The target was a phage gp6-like head-tail connector protein: MTLEELKLAMRIDHNFDDGFIQRLKDTAEDYIKDAVTLSPNRDAFFQNNPKFDTAVMFLVGAWYEQRVSSMDKALQEIPFGVTNFIQQFRGAYTDGI

The starting design was a 76-residue minibinder: SKSEELKKAIEKYEKKLQDAGDKYVDTLTAILKVERESKDEKELKKLSKKNSKDWAEEQKLSKKVSKLEKELKKNQ

A model of the two together, with the target as the first chain:
């Protein structure tokens, strides 16, 4: 999933926050991958994966739209839908074949 | 010209905005690491407080840049 696709899903039509959104995207991708497996071959499983792209969109959206969040929100910032995707990935994961 | 002054101001505040965004992500990453590894409640509360401050600064700068961009559009 590209930054432009993510911005379209979030209905963002400016470029001045692109660095921030890109870092959130990278963080969300790493978080989901790390929650599934630490295998060095994991990237192939997540490439061209619409469920993974959807999970990333949910996680970035939650982090970005919580611009007025309390201090405790970061401890509970994983949407239930993302947790469900992570469980599905764990069940389906194979080592890069 | 007014347009060039606005472009310079936007560039200045975009750099500040990028720095603020970097701080928010760094703190968020630290929270996620502590939650995964130690679940140290005292450290999580400290980081969560910092994360809220970093977010608030990013939002303030984002609004500033947005206003400057609207003003630039009116002067073109």
């Amino acid at each position: 999933m590209t930054l432009e696709e993510l911005k379209l899903a979030m209905r963002i039509d400016h470029n001045f926050d692109d660095g921030f959104i890109q870092r959130l995207k990278d963080t969300a991708e790493d978080y989901i991958k790390d929650a599934v497996t630490l295998s060095p071959n994991r990237d192939a499983f997540f490439q061209n994966n619409p469920k993974f792209d959807t999970a990333v969109m949910f996680l970035v959206g939650a982090w970005y739209e919580q611009r007025v969040s309390s201090m405790d929100k970061a401890l509970q910032e994983i949407p239930f839908g993302v947790t469900n995707f992570i469980q599905q990935f764990r069940g389906a994961y194979t080592d890069g074949i | 010209s007014k347009s060039e002054e606005l472009k310079k101001a936007i560039e200045k505040y975009e750099k500040k905005l990028q720095d603020a965004g970097d701080k928010y992500v760094d703190t968020l990453t630290a929270i996620l690491k502590v939650e995964r590894e130690s679940k140290d409640e005292k450290e999580l509360k400290k980081l969560s407080k910092k994360n809220s401050k970093d977010w608030a600064e990013e939002q303030k700068l984002s609004k500033k840049v947005s206003k400057l961009e609207k003003e630039l559009k009116k002067n073109q």

The site lay mostly on target helices, which supplied Phe20, Arg23, Leu24, Thr27, Tyr31, Asp34, Trp63 and Tyr64, with Phe16, Asp17 and Glu65 in loops. The binder faced it with two helices, and every change was made on the binder. All structures and effects here came from computational prediction and may not reflect real binding.

Changing aspartate 22 to glutamate made predicted binding much weaker. On the first helix, Asp22 had rested against the target's Arg23, holding it by a salt bridge and a backbone hydrogen bond. Glutamate kept the charge, yet the mutant could not be placed reliably, suggesting that side-chain length mattered.

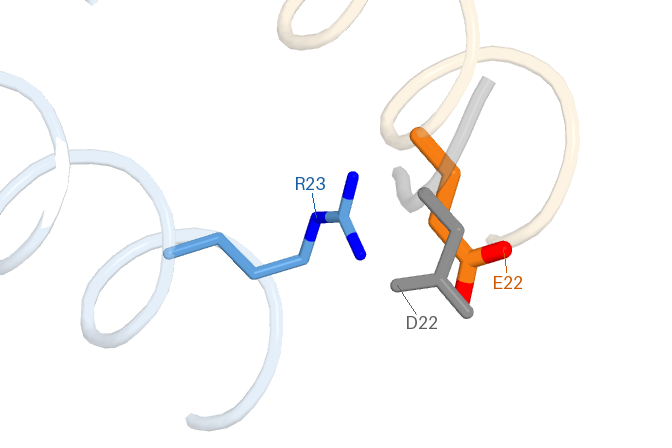
Aspartate 22 to glutamate beside Arg23, with the old side chain gray, the new one orange and target residues blue. The close-ups each come from a single predicted structure, whose polar contacts are dashed; some don't hold up in repeat predictions, and the text doesn't count them.

With valine 65 to tryptophan and glutamate 69 to isoleucine, predicted affinity fell far below the running best, still the starting design. Both original residues, on the second helix, had leaned on the target's Phe16. The mutant's position was uncertain, and neither change could be blamed individually.

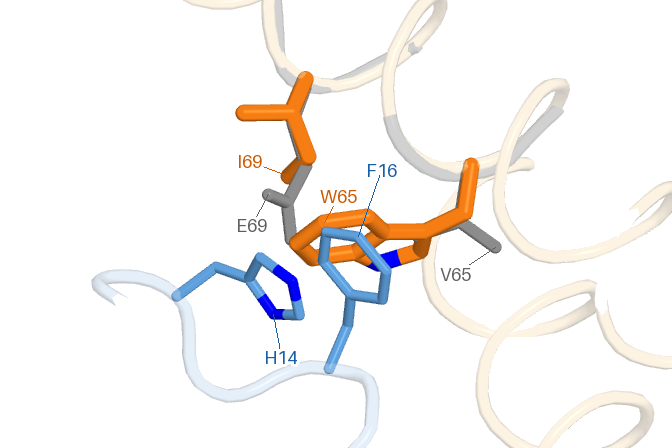
Valine 65 to tryptophan and glutamate 69 to isoleucine, overlaid on the earlier pose near the target's His14 and Phe16.

Glycine 21 to phenylalanine, paired with lysine 49 to valine, was a strongly affinity-reducing combination in the model. Gly21 had just grazed the target's Phe20, while Lys49 had no lasting contact. No dependable complex emerged, perhaps because a ring could not fit where glycine had been.

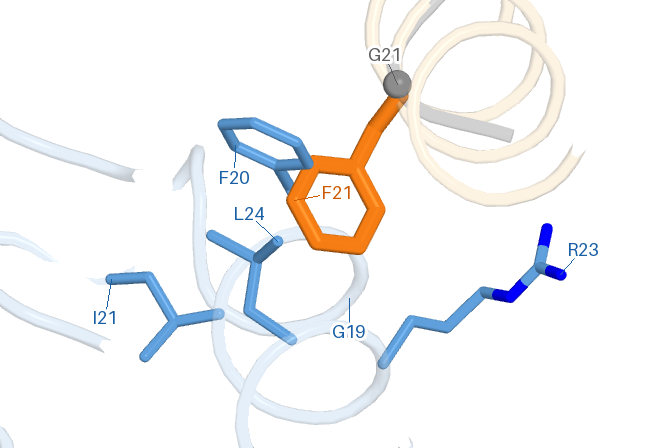
Glycine 21 to phenylalanine, in the mutant with lysine 49 to valine, overlaid on the earlier pose near the target's Phe20, Arg23 and Leu24.

Glutamate 58 to histidine came out highly favorable in the prediction. On the second helix, Glu58 had lain against the target's Phe20, but with its negative charge close to the target's Asp17. Histidine kept the Phe20 contact and hydrogen-bonded to Asp17, apparently turning repulsion into attraction. This mutant became the running best.

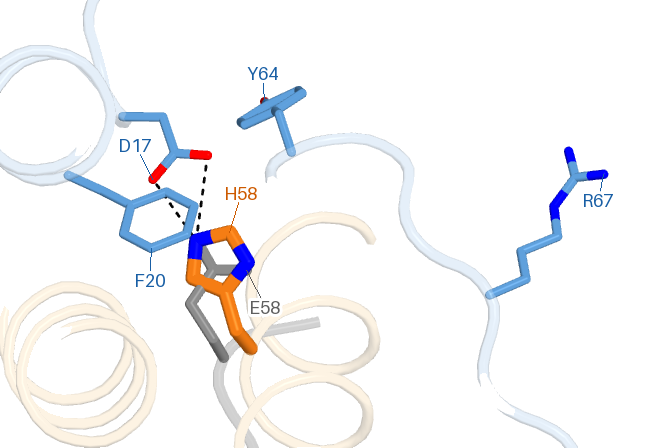
Glutamate 58 to histidine among the target's Asp17, Phe20, Tyr64 and Arg67.

Leucine 32 to alanine was evaluated next, and the computed call was unfavorable. Leucine had reached from the first helix to the target's Tyr31 and Trp63, whereas alanine reached only Tyr31. The binder's Val25 picked up the target's Thr27, but that seemingly did not repay the lost hydrophobic contact.

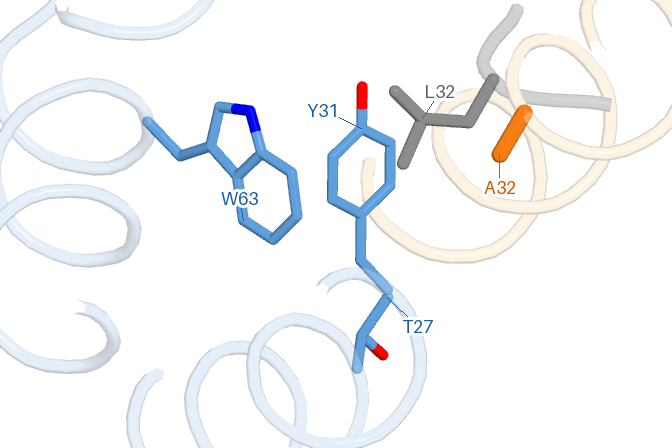
Leucine 32 to alanine near the target's Thr27, Tyr31 and Trp63.

Tyrosine 24 to tryptophan weakened predicted binding sharply. The tyrosine had nestled against the target's Phe20 and Leu24 and hydrogen-bonded to the backbone of its Trp63. Tryptophan touched Phe20 and Trp63 but gave up Leu24 and the hydrogen bond, and the binder's Ser66 left the target's Phe16. Tyrosine's shape and hydroxyl probably both mattered.

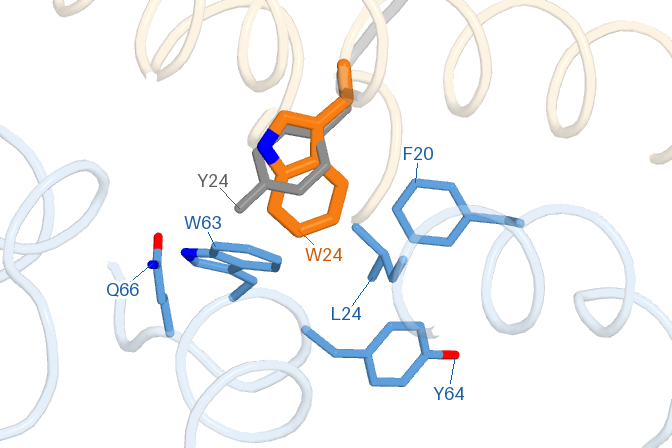
Tyrosine 24 to tryptophan among the target's Phe20, Leu24, Trp63 and Tyr64.

For valine 65 to leucine, modelled affinity decreased relative to the running best. Either side chain met the target's Phe16, but with leucine the binder's Glu14 lost that ring, while its Trp55 gained the target's Phe20 and Tyr64. The longer side chain may have altered how the helices sat.

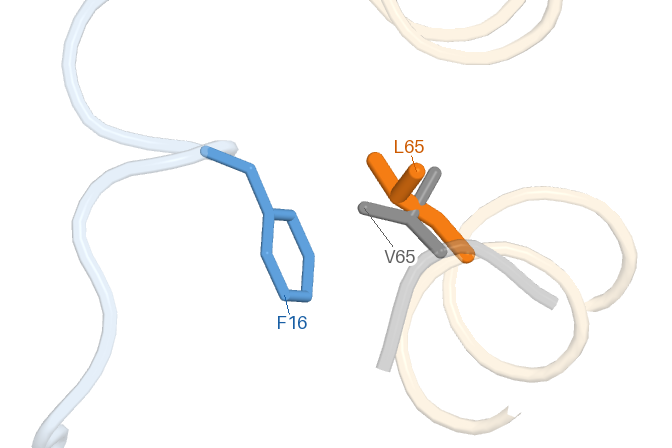
Valine 65 to leucine beside the target's Phe16.

In the modelled complex, aspartate 22 to tryptophan greatly reduced affinity. The indole lay against the target's Arg23, but the salt bridge and backbone hydrogen bond were gone. Taken with the glutamate mutant, this suggested a need for both negative charge and short reach.

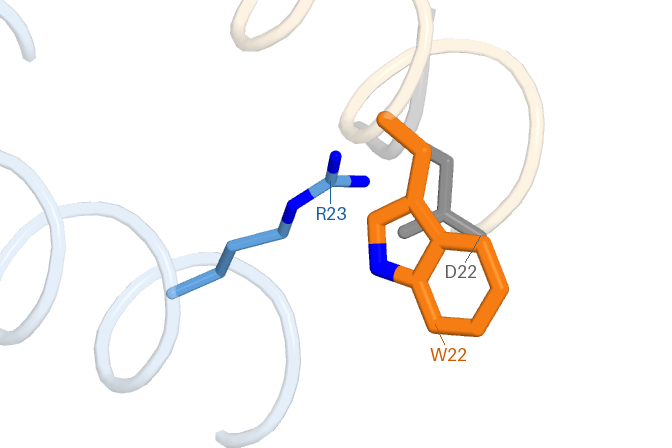
Aspartate 22 to tryptophan beside the target's Arg23.

Threonine 29 to leucine had essentially no predicted effect. Threonine had only brushed the target's Thr27, and leucine did no more than brush Thr27 and Arg23, so it probably buried little extra surface. The binder's Trp55 gained the target's Glu65, without evident benefit, and Thr29 stayed.

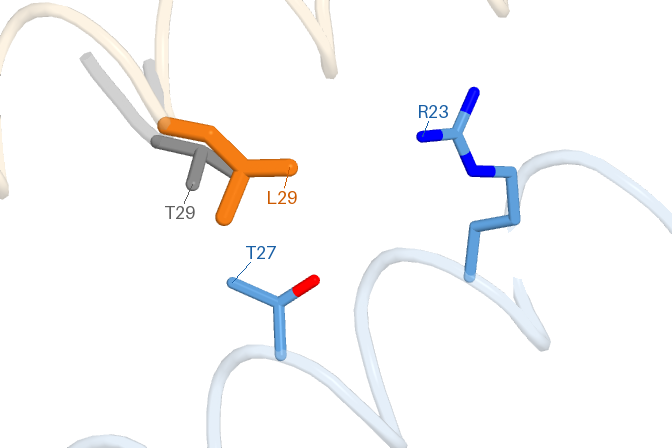
Threonine 29 to leucine near the target's Arg23 and Thr27.

On leucine 28 to glutamate, the computed verdict was strongly unfavorable. Leu28, on the first helix, had pressed against the target's Trp63. Glutamate kept that contact and added a hydrogen bond, and the binder's Ser48 bonded to the backbone of the target's Lys73. The cost of stripping water from a carboxylate in a hydrophobic patch likely outweighed those gains.

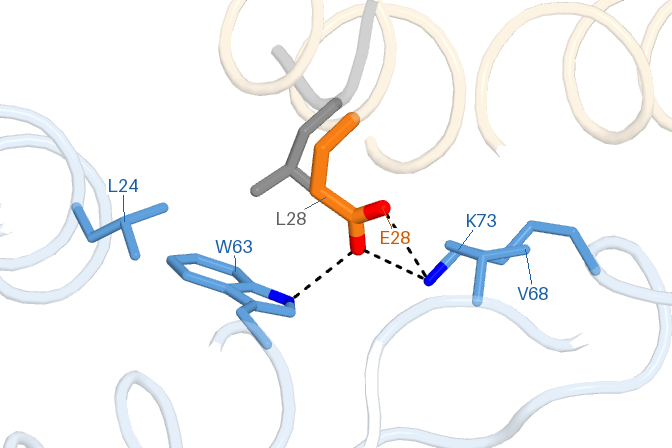
Leucine 28 to glutamate among the target's Leu24, Trp63, Val68 and Lys73.

Leucine 28 to aspartate, together with histidine 58 to tyrosine, made expected binding far weaker. The mutant had no trustworthy placement. It put an acid where leucine had met the target's Trp63 and removed the histidine bonded to the target's Asp17, so either change could have been responsible.

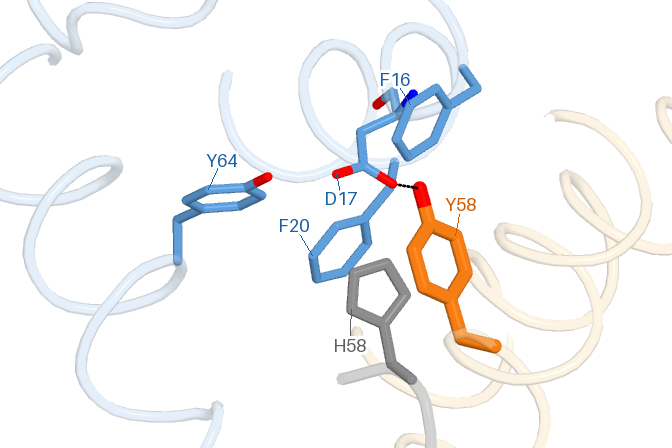
Histidine 58 to tyrosine near the target's Phe16, Asp17, Phe20 and Tyr64.

With valine 25 to methionine and valine 65 to glutamate, predicted affinity dropped below the running best. Methionine kept valine's contacts with the target's Phe20, Arg23 and Leu24 and added Thr27, but the binder's Tyr24 lost Leu24. Glutamate still met the target's Phe16, with the same shifts at the binder's Glu14 and Trp55 that leucine 65 had brought. The two contributions could not be separated.

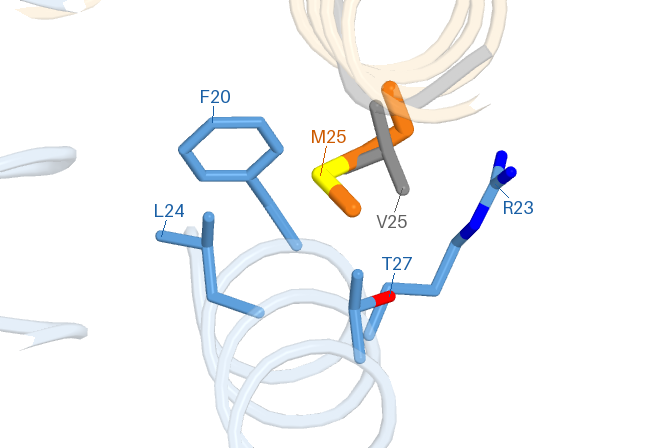
Valine 25 to methionine among the target's Phe20, Arg23, Leu24 and Thr27.

Lysine 49 to leucine with valine 65 to tyrosine was an affinity-reducing pair in the prediction. In the running best, Lys49 touched the target's Met71, which leucine did not. Tyrosine stayed on the target's Phe16, but the binder's Glu14 and Glu69 both came away from it, possibly crowded out by the larger ring.

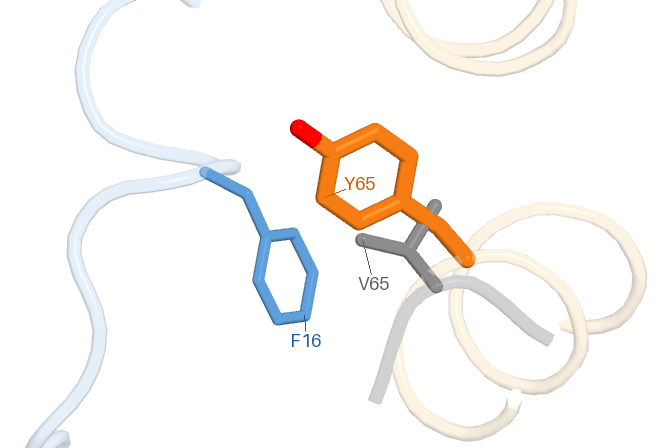
Valine 65 to tyrosine beside the target's Phe16.

Aspartate 26 to glutamine, combined with leucine 44 to isoleucine, was unfavorable in the model. Neutral glutamine gave up the salt bridge to the target's Arg23, and isoleucine gave up a contact with its Leu75. The binder's Glu14 and Val25 also lost the target's Phe16 and Leu24, respectively. Either change could have accounted for the decline.

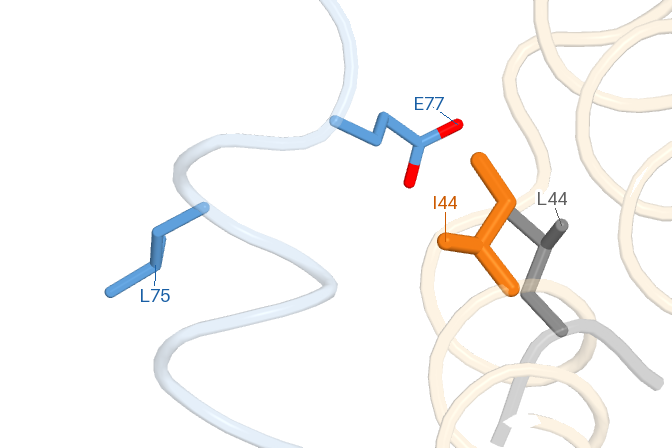
Leucine 44 to isoleucine near the target's Leu75 and Glu77.

When serine 52 to leucine was evaluated, the computed call was neutral. In the running best, this second-helix serine had no consistent partner, and leucine merely skimmed the target's Ser70. The binder's Trp55 again reached the target's Glu65, but the change was not kept.

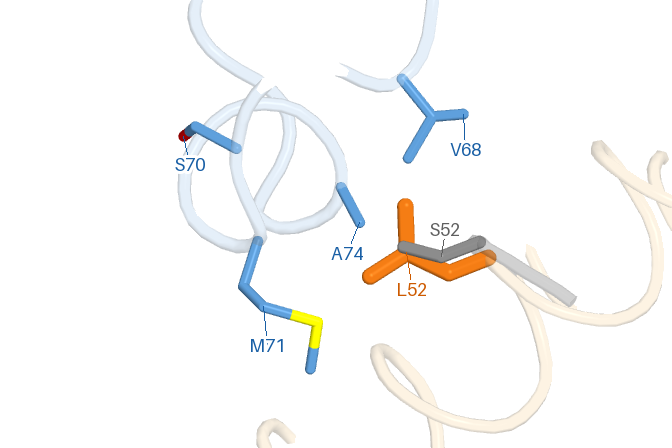
Serine 52 to leucine near the target's Val68, Ser70, Met71 and Ala74.

Serine 52 to valine left predicted binding about the same, and serine stayed. Valine made only glancing contact with the target's Gln66. This position seemed too peripheral for a hydrophobic side chain to bury much.

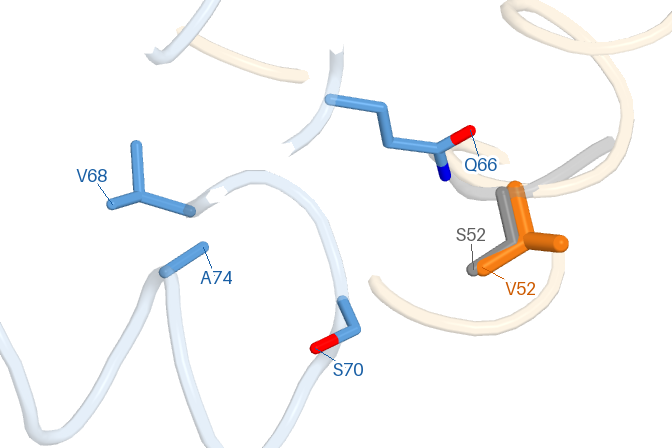
Serine 52 to valine near the target's Gln66, Val68, Ser70 and Ala74.

With asparagine 51 to lysine, modelled affinity rose above the running best, and this mutant took its place. Asparagine had scarcely reached the target's Gln66, whereas the long, positive lysine lay against its Glu77 and formed a salt bridge, the likeliest source of the gain. The binder's Gln18 also met the target's Gly19, and Trp55 gained the target's Phe20 and Tyr64, though that Trp55 shift had appeared in losing mutants too.

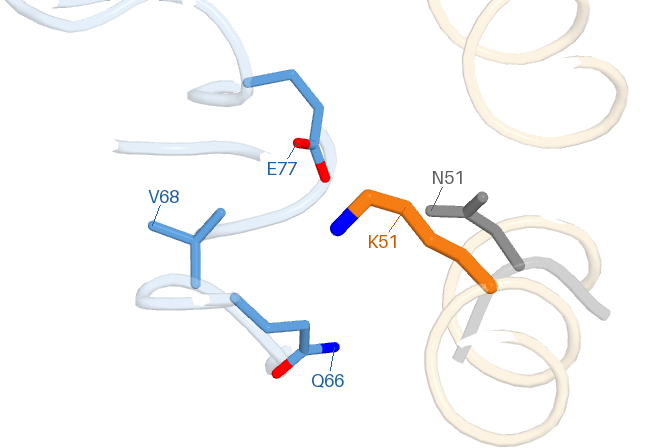
Asparagine 51 to lysine near the target's Gln66, Val68 and Glu77.

Threonine 29 to glutamine with leucine 32 to isoleucine was predicted to enhance affinity, and both were carried forward. Glutamine turned a faint contact with the target's Thr27 into a hydrogen bond. Isoleucine kept the target's Tyr31 and Trp63 but lost Ile78, which leucine had reached in the preceding design. The binder's Glu14, Gln18 and Leu44 also lost contacts, so Glu14's hold on the target's Phe16 appeared dispensable. The hydrogen bond was a plausible explanation, but neither change was tested alone.

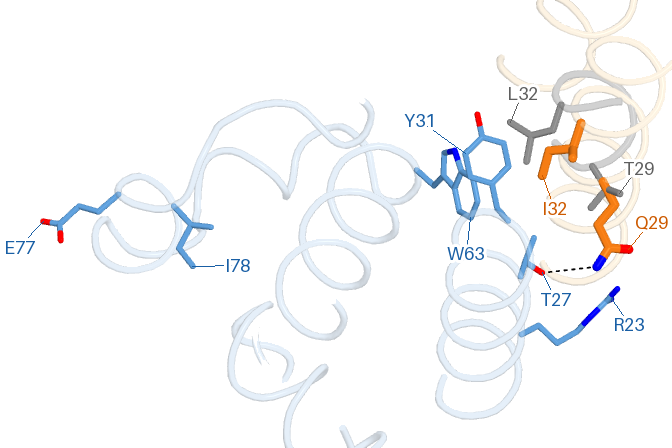
Threonine 29 to glutamine and leucine 32 to isoleucine among the target's Thr27, Tyr31, Trp63 and Ile78.

Glycine 21 to leucine was highly unfavorable in the prediction. Glycine had sat just within reach of the target's Phe20, and with leucine no reliable arrangement was found. As with phenylalanine here, the likely trouble was too little room for a large side chain.

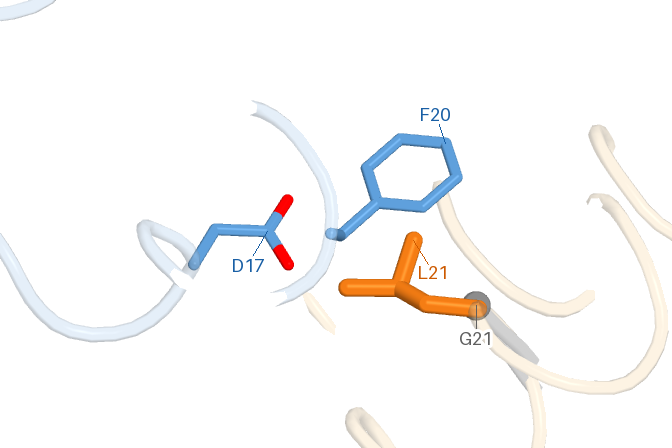
Glycine 21 to leucine, overlaid on the earlier pose near the target's Asp17 and Phe20.

The best design overall carried Gln29, Ile32, Lys51 and His58. Its interface was modelled with confidence, and its predicted binding was far better than at the start.

Its sequence was: SKSEELKKAIEKYEKKLQDAGDKYVDTLQAIIKVERESKDEKELKKLSKKKSKDWAEHQKLSKKVSKLEKELKKNQ

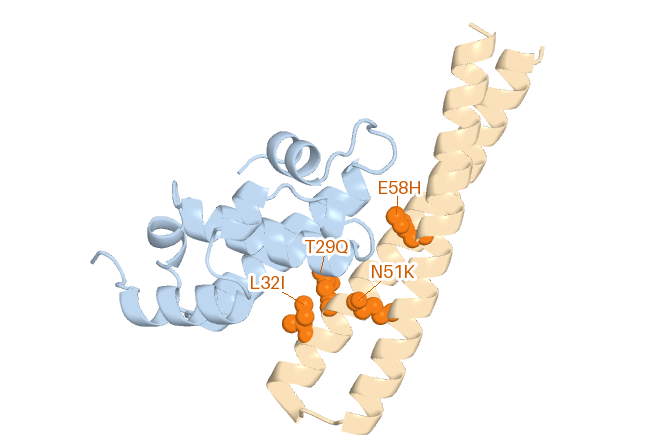
The final complex, with the target pale blue, the binder pale orange and the changed side chains as orange spheres.

The predictions favored a closely fitted hydrophobic core. The binder's Tyr24, Val25 and Trp55 covered the target's Phe20, with Tyr24 also bonding to the backbone of the target's Trp63. Hydrophobic side chains as large as leucine suited binder positions 28 and 32, against the target's Trp63 and Tyr31, and a compact valine at 65 suited its Phe16.

Around that core, they favored matched polar partners: aspartates at 22 and 26 for the target's Arg23, Arg36 for its Asp34, histidine at 58 for its Asp17 and, more tentatively, glutamine at 29 for its Thr27. Lysine at 51 was favored too, although its bridge to the target's Glu77 was not among the final design's contacts. They disfavored bulk at 21, larger residues at 22, 24 and 65, acids at 28 and 58, and trimming 32 to alanine, while extra hydrophobic surface at 29 or 52 brought no predicted gain.